The binder covered a patch on an antitoxin from Gemmatimonadota where a helix lies beside a stretch of strands. The helix presents acidic and hydrophobic side chains, while on the strands arginines alternate with leucines. All structures and outcomes described here are predictions from a structural model, plausible but untested by experiment.

Target sequence: MSIFTTKQYDALERAVVDGKRISVLRSGKREVVVVPRRLRLTGGREIIEATHPTTGDRLDIYIDEIERFEVVE

The starting design was a 74-residue minibinder: MSLRERLIEEFRELVRRYESGDKSVRFEILEVAVAILEEVGFDEAAEIVRDIVKSPEYKDWVLRYLQKYKEDNQ

Here is the predicted structure of the unmutated complex.
Amino acid sequence: MSIFTTKQYDALERAVVDGKRISVLRSGKREVVVVPRRLRLTGGREIIEATHPTTGDRLDIYIDEIERFEVVE
Amino acid sequence: MSLRERLIEEFRELVRRYESGDKSVRFEILEVAVAILEEVGFDEAAEIVRDIVKSPEYKDWVLRYLQKYKEDNQ
Repeated sequence: MSIFTTKQYDALERAVVDGKRISVLRSGKREVVVVPRRLRLTGGREIIEATHPTTGDRLDIYIDEIERFEVVE
Repeated sequence: MSLRERLIEEFRELVRRYESGDKSVRFEILEVAVAILEEVGFDEAAEIVRDIVKSPEYKDWVLRYLQKYKEDNQ
């Protein structure tokens, strides 16, 4: 069973090409807002390469750790 | 077989799987598409994508992804 639905993958993919931010909630962590830059596959795990919108610092987010995400402008 | 030829062959097979319903290869397609872009440049990569991807919506998505990648890394 896919961790993300087709609609969730489509929304993520659109956010990347449109330069939109996403809000991501992972278990046991504070919700963060990031800009998704690239969608990678590393060691069989799907990764969002993202940057913090204010600092530009890189943050890699494993899709299998996401409880919820939401596209924000 | 050259690197260019191997990448194109891999891209073709991954796209065939995706368009036949195997969506598990979404991110792998993007990895190979970027590798092609890095090997041959955006203009030729875009032509390869246009030749191989049959679905108009998916073709547009892959092309837009490559364009964004190029902009972000230039």

From the binder's second helix, Arg26 reached the target's Tyr9, Asp10 and Glu13, while Phe27, Glu28, Leu30 and Glu31 met the target strand around Leu39. From its fourth helix, Trp61, Arg64, Tyr65 and Lys68 gathered around the target's Val16 and Val17, and Tyr69 rested on target Arg38. Each trial mutated the best binder so far, called the reference, and was judged against it.

## Trial 1: position 26

Mutating arginine 26 to asparagine was predicted to be severely damaging. The arginine had lain against the target's Tyr9 and formed salt bridges with its Asp10 and Glu13. Asparagine is short and neutral, so it probably could not replace these interactions, and the model found no reliable placement for the binder.

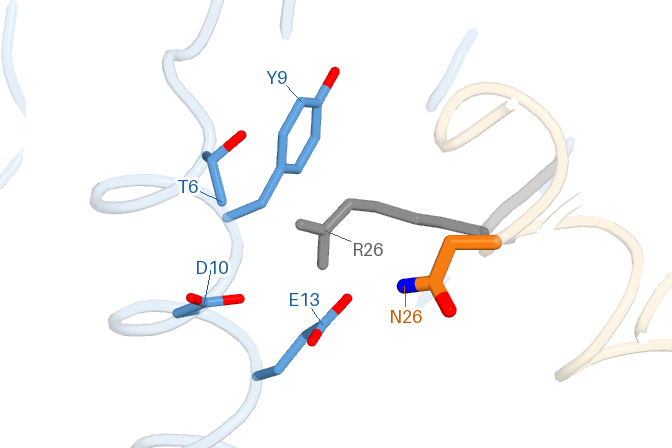
Arginine 26 (gray) to asparagine (orange), with the target's Tyr9, Asp10 and Glu13 in blue. Each close-up shows one of several predicted models, with close polar atoms joined by dashes; only those that persist from model to model count as bonds in the text.

## Trial 2: position 65

Tyrosine 65 to tryptophan was predicted to be very damaging. The tyrosine had touched target Val16 and hydrogen-bonded to the backbone of target Leu39. The variant's pose was uncertain, but a larger ring without the hydroxyl would plausibly fit poorly between helix and strand.

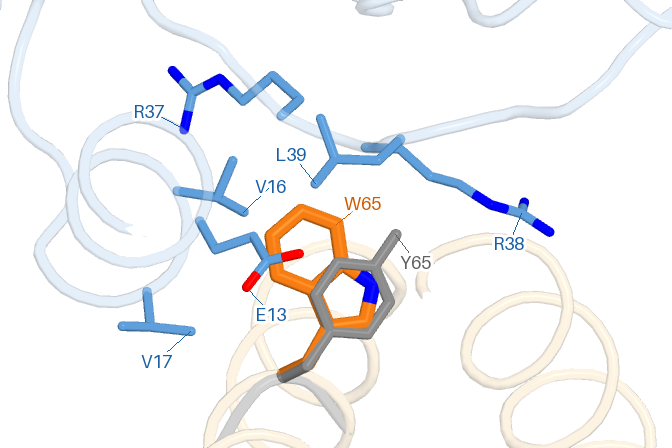
Tyrosine 65 to tryptophan, beside target Val16, Val17 and Leu39.

## Trial 3: position 69

The prediction for tyrosine 69 to aspartate was damaging. The ring had rested on target Arg38. Although an acid might seem a natural partner for arginine, no dependable complex emerged, which suggests that the tyrosine's reach and broad face mattered more than charge.

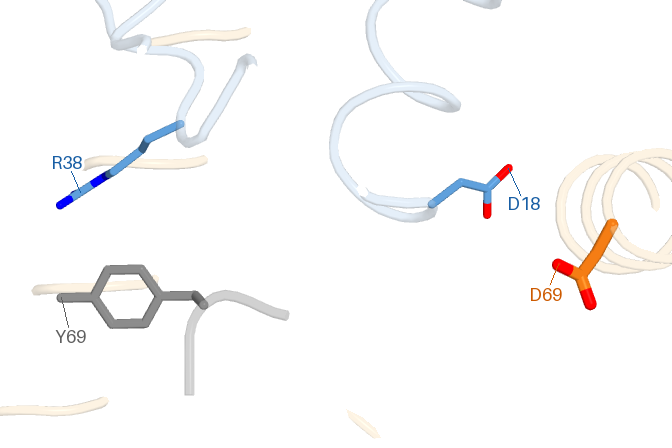
Tyrosine 69 to aspartate, with target Asp18 and Arg38.

## Trial 4: position 27

Changing phenylalanine 27 to histidine was predicted to be highly damaging. The phenylalanine had nestled among the target's Tyr9, Leu39, Arg40, Glu46 and Ile63. Histidine is smaller and more polar, probably a poor substitute in this partly hydrophobic pocket, and the binder no longer docked convincingly.

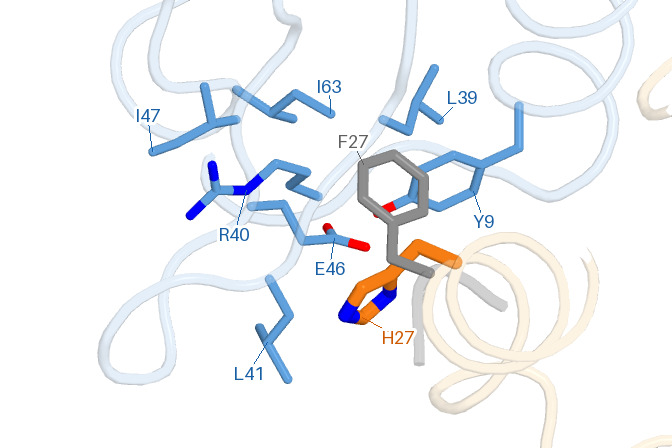
Phenylalanine 27 to histidine, among target Tyr9, Leu39, Arg40, Glu46 and Ile63.

## Trial 5: position 65

Tyrosine 65 to isoleucine was predicted to be severely damaging, and it left the binding geometry unresolved. An isoleucine side chain is hydrophobic but cannot hydrogen-bond to the backbone of target Leu39. Together with the tryptophan result, this pointed to a need for tyrosine's particular shape and hydroxyl.

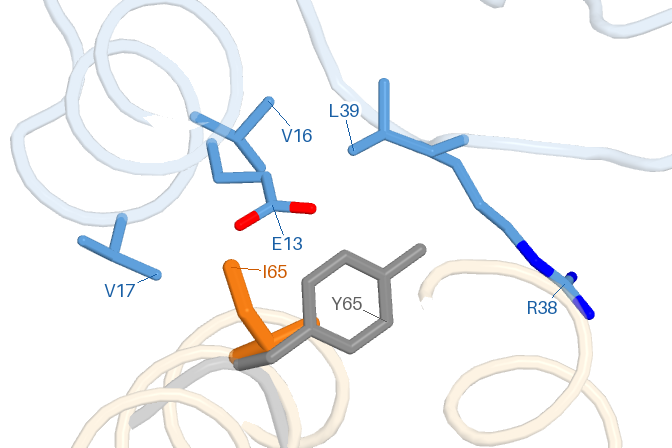
Tyrosine 65 to isoleucine, near target Val16, Val17 and Leu39.

## Trial 6: position 31

A charge reversal, glutamate 31 to lysine, was predicted to be very damaging. The glutamate had formed salt bridges with target Arg38 and Arg40 and accepted a hydrogen bond from the backbone of target Leu41. Lysine would be expected to repel those arginines, and the variant had no trustworthy pose.

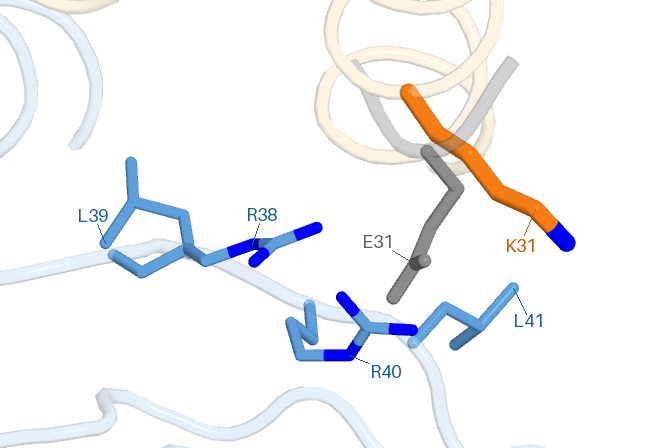
Glutamate 31 to lysine, with target Arg38, Arg40 and Leu41.

## Trial 7: positions 26 and 68

Together, arginine 26 to methionine and lysine 68 to glycine were predicted to be highly damaging. The first removed the charge that paired with target Asp10 and Glu13. The second removed a side chain lying on target Val17, and glycine also tends to weaken helices. The complex became uncertain, and either mutation could have been responsible.

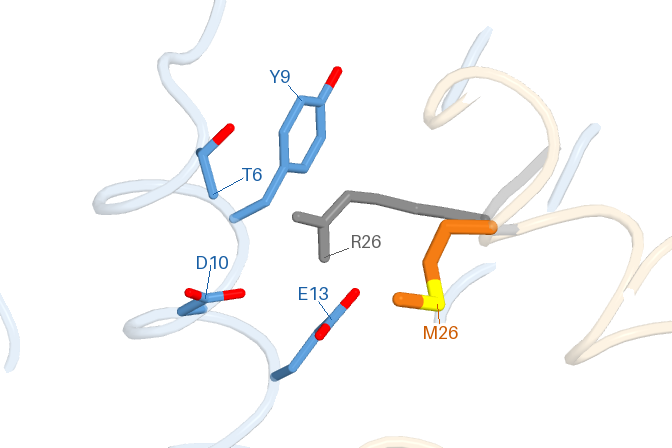
Arginine 26 to methionine, near target Tyr9, Asp10 and Glu13.

## Trial 8: position 68

Lysine 68 to threonine was predicted to be strongly damaging. The lysine had sat near the like charge of target Arg37, so removing it might have helped, but it had also covered target Val17. A short, branched threonine may have lost that packing or strained the helix, though there was no reliable pose to confirm either.

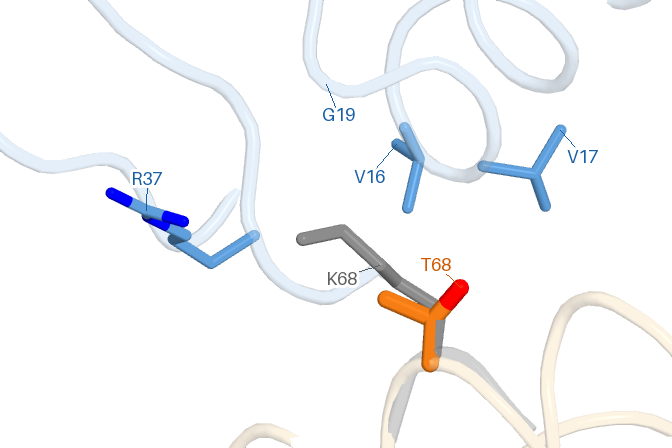
Lysine 68 to threonine, beside target Val17 and Arg37.

## Trial 9: position 64

The model rated arginine 64 to histidine as very damaging. The arginine had lain across target Val17 while forming a salt bridge with target Asp18. Histidine, shorter and mostly uncharged, probably could not do both jobs, and the binder's placement became doubtful.

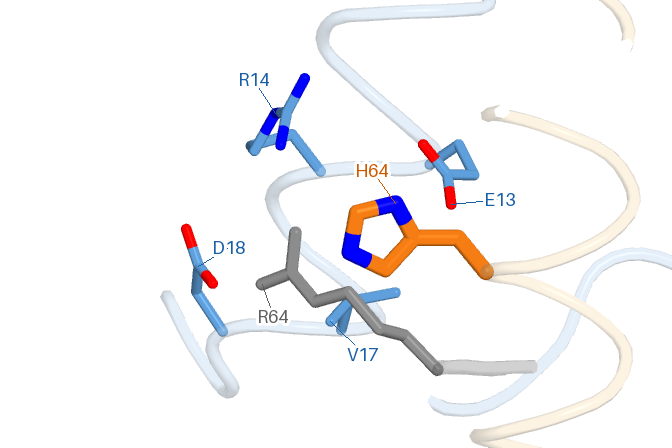
Arginine 64 to histidine, with target Val17 and Asp18.

## Trial 10: positions 26 and 28

Arginine 26 to lysine, combined with glutamate 28 to aspartate, was predicted to be severely damaging. Arg26 had engaged the target's Tyr9, Asp10 and Glu13, and Glu28 had touched target Leu41. Both charges were preserved, yet no convincing complex remained, suggesting that length or shape mattered at one or both positions.

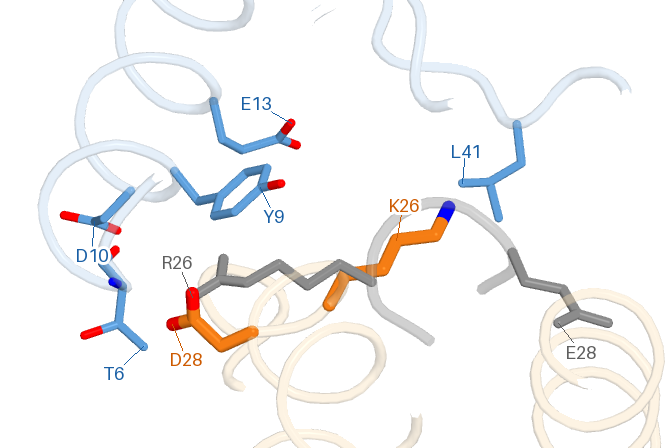
Arginine 26 to lysine and glutamate 28 to aspartate, with target Tyr9, Asp10, Glu13 and Leu41.

## Trial 11: position 61

Tryptophan 61 to arginine was predicted to be advantageous. The tryptophan had leaned on target Glu13 and Val17, whereas the arginine lay against target Asp10 and Glu13 and formed salt bridges with them. Elsewhere, binder Tyr65 gained contact with target Val17, and binder Glu31 lost its hydrogen bond to target Leu41. Matching the acidic patch apparently outweighed that loss and the nearness of target Arg14. This variant replaced the starting design as the reference.

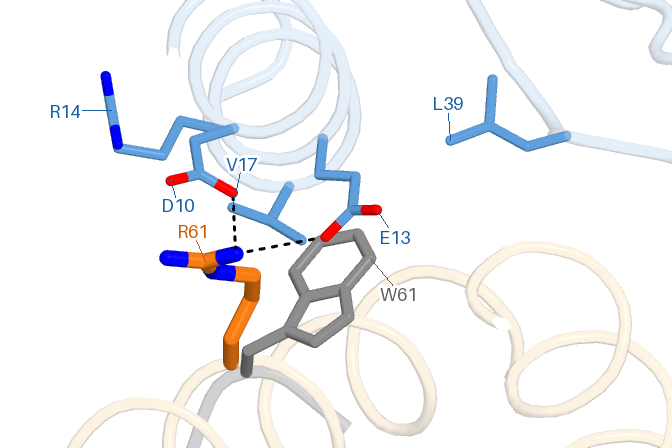
Tryptophan 61 to arginine, near target Asp10, Glu13, Arg14 and Val17.

## Trial 12: positions 31 and 68

Pairing glutamate 31 to glutamine with lysine 68 to serine was predicted to be very damaging. Glutamine lacks the charge that had paired with target Arg38 and Arg40, and serine offers little to cover target Val17. The model could not settle the binder's position, and the two effects could not be separated.

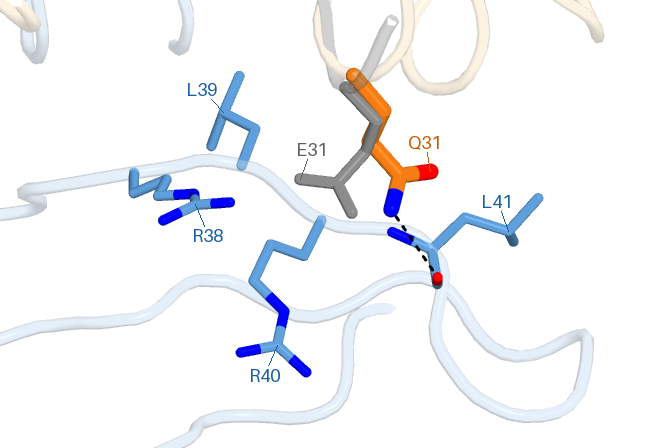
Glutamate 31 to glutamine, beside target Arg38 and Arg40.

## Trial 13: position 58

Tyrosine 58 to arginine was predicted to be highly advantageous. The tyrosine had made no consistent contact with the target, but the arginine formed a salt bridge with target Glu13, the likely source of the gain. Around target Asp10, binder Arg26 lost its salt bridge, binder Arg61 lost its packing, and binder Glu57 brought a like charge close. The variant, now carrying Arg58 and Arg61, became the reference.

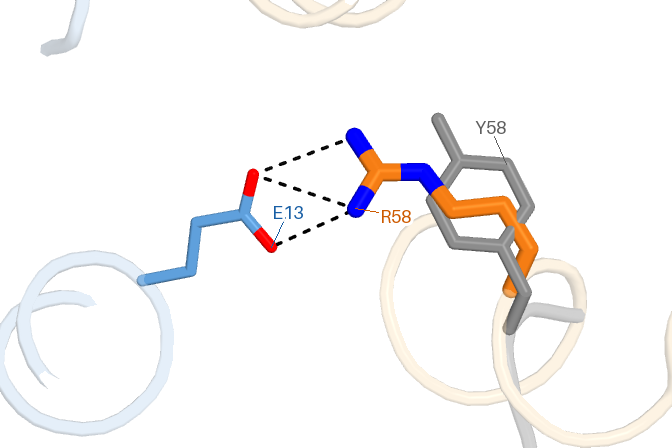
Tyrosine 58 to arginine, with target Glu13.

## Trial 14: positions 31 and 72

Glutamate 31 to tyrosine and aspartate 72 to alanine were jointly predicted to be severely damaging. In this reference, Glu31 paired with target Arg40 and again hydrogen-bonded to the backbone of target Leu41, while Asp72 paired with target Arg37. Removing both acids from opposite the basic strand may explain why docking became unreliable, but neither mutation was tested alone.

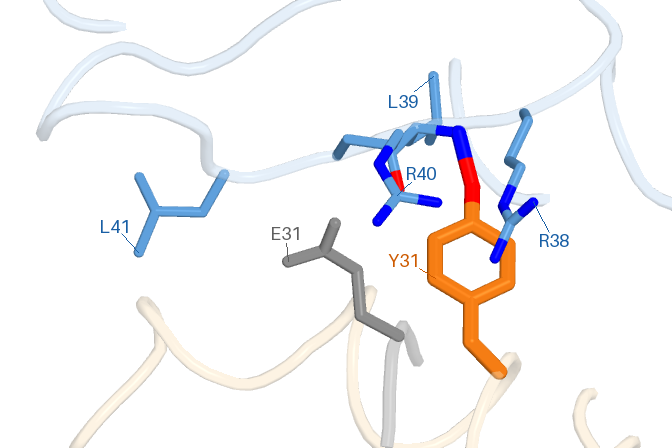
Glutamate 31 to tyrosine, near target Arg38, Arg40 and Leu41.

## Trial 15: position 30

Leucine 30 to tyrosine was predicted to be tolerated, with essentially no change. The tyrosine kept the leucine's contact with target Leu39 and also reached target Glu13. There seemed to be room for a larger side chain but no clear reward, so the reference kept leucine.

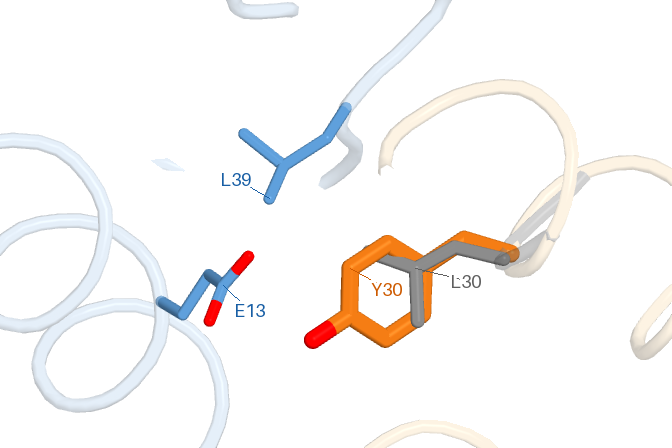
Leucine 30 to tyrosine, with target Glu13 and Leu39.

## Trial 16: position 30

For leucine 30 to valine, the predicted effect was very damaging, and the binder lacked a credible pose. Since leucine and tyrosine had both reached target Leu39, valine was probably too short, although its weaker preference for helices may have contributed.

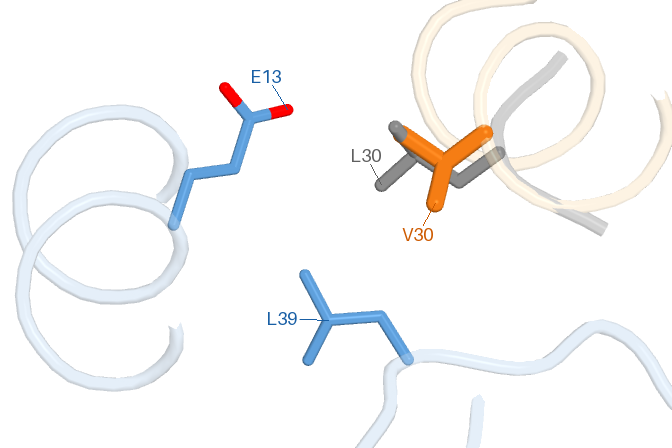
Leucine 30 to valine, with target Glu13 and Leu39.

## Trial 17: positions 28 and 36

The combination of glutamate 28 to glutamine and isoleucine 36 to leucine was predicted to be advantageous. Gln28 touched target Leu41 as the glutamate had, and neither residue at binder position 36 made lasting contact with the target. The contacts therefore did not explain the gain, and neither mutation could be credited alone. Both were carried into the new reference.

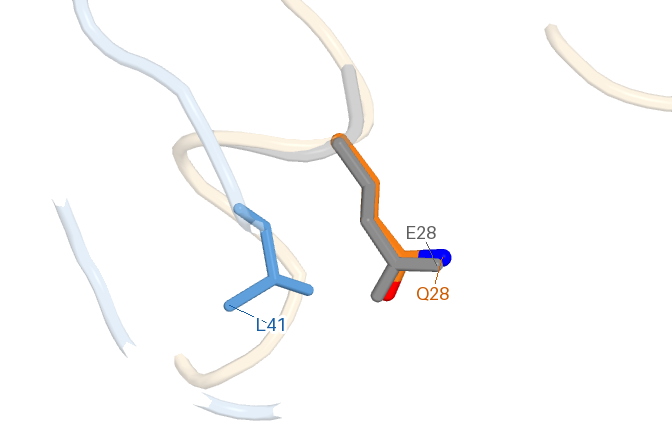
Glutamate 28 to glutamine, beside target Leu41.

## Trial 18: position 26

On its own, arginine 26 to methionine was predicted to be damaging. Methionine lay against target Tyr9 and Glu13 but could not keep the salt bridge to the latter. Other contacts shifted too: binder Lys23 met target Thr6 and binder Phe27 reached target Leu12 and Leu41, while binder Tyr65 and Lys68 lost their packing against target Leu39 and Val17, respectively. Hydrophobic contact apparently did not make up for the arginine's charged tip.

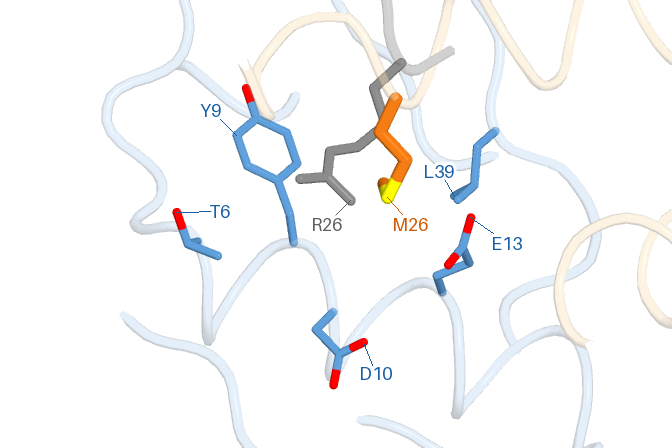
Arginine 26 to methionine, with target Thr6, Tyr9 and Glu13.

## Trial 19: positions 31 and 60

Glutamate 31 to aspartate, together with aspartate 60 to glutamate, was predicted to be tolerated, leaving the design about level with the reference. Asp31 kept the salt bridge to target Arg40 and added one to target Arg38, which binder Val34 now also touched. Binder position 60 had no regular target contact before or after. A shorter acid seemed sufficient at position 31, at least in this pairing, but neither mutation was kept.

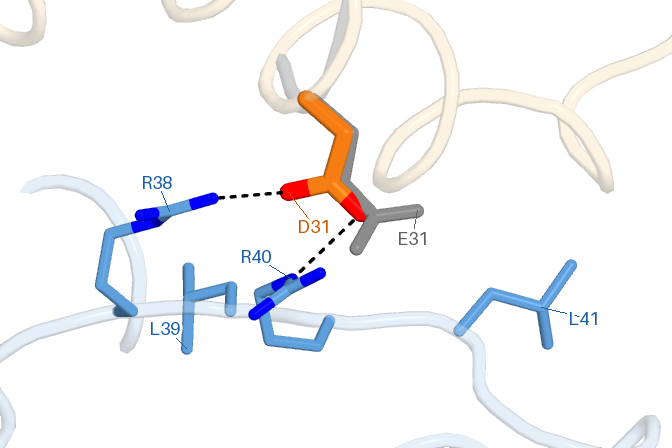
Glutamate 31 to aspartate, near target Arg38 and Arg40.

## The resulting design

The best design was the reference established in trial 17: MSLRERLIEEFRELVRRYESGDKSVRFQILEVAVALLEEVGFDEAAEIVRDIVKSPERKDRVLRYLQKYKEDNQ

It combined tryptophan 61 to arginine, tyrosine 58 to arginine, glutamate 28 to glutamine and isoleucine 36 to leucine. Together these were predicted to be highly advantageous relative to the start, and the interface was modelled with confidence.

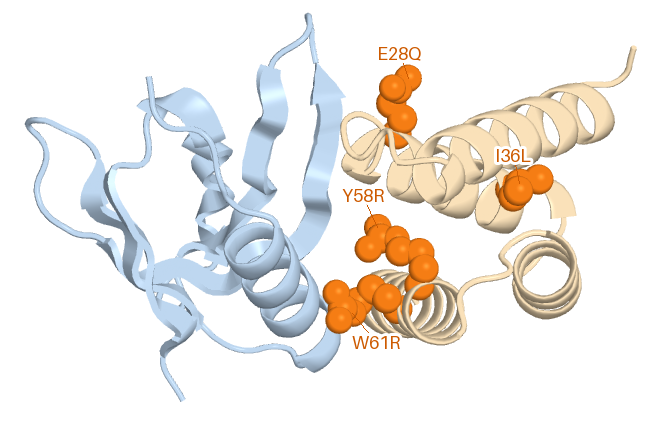
The final complex, with the target in pale blue, the binder in pale orange and the side chains that differ from the start as orange spheres.

## What the target wants from a binder

Opposite the target's acidic Asp10 and Glu13, the predictions favored arginines at binder positions 26, 58 and 61. Both gains traceable to a single mutation came from placing an arginine here. Opposite the target's basic strand, they favored an acid at position 31, either glutamate or, apparently, aspartate. Binder Asp72 offered a similar match to target Arg37, though its contribution was never isolated.

Around target Leu39, the predictions favored phenylalanine at binder position 27, leucine or tyrosine at 30, and tyrosine at 65, where it could hydrogen-bond to the target backbone. They also favored the binder's long Arg64 and Lys68 over target Val17, and its Tyr69 against target Arg38. Binder Gln28 and Leu36 were supported only as a pair.

The changes to avoid, on these predictions, were removing or reversing the charge at binder position 31, replacing Arg26 or the rings at 27, 65 and 69, and shortening the side chains at 30, 64 and 68, even where a shorter residue seemed to offer a better match of charge.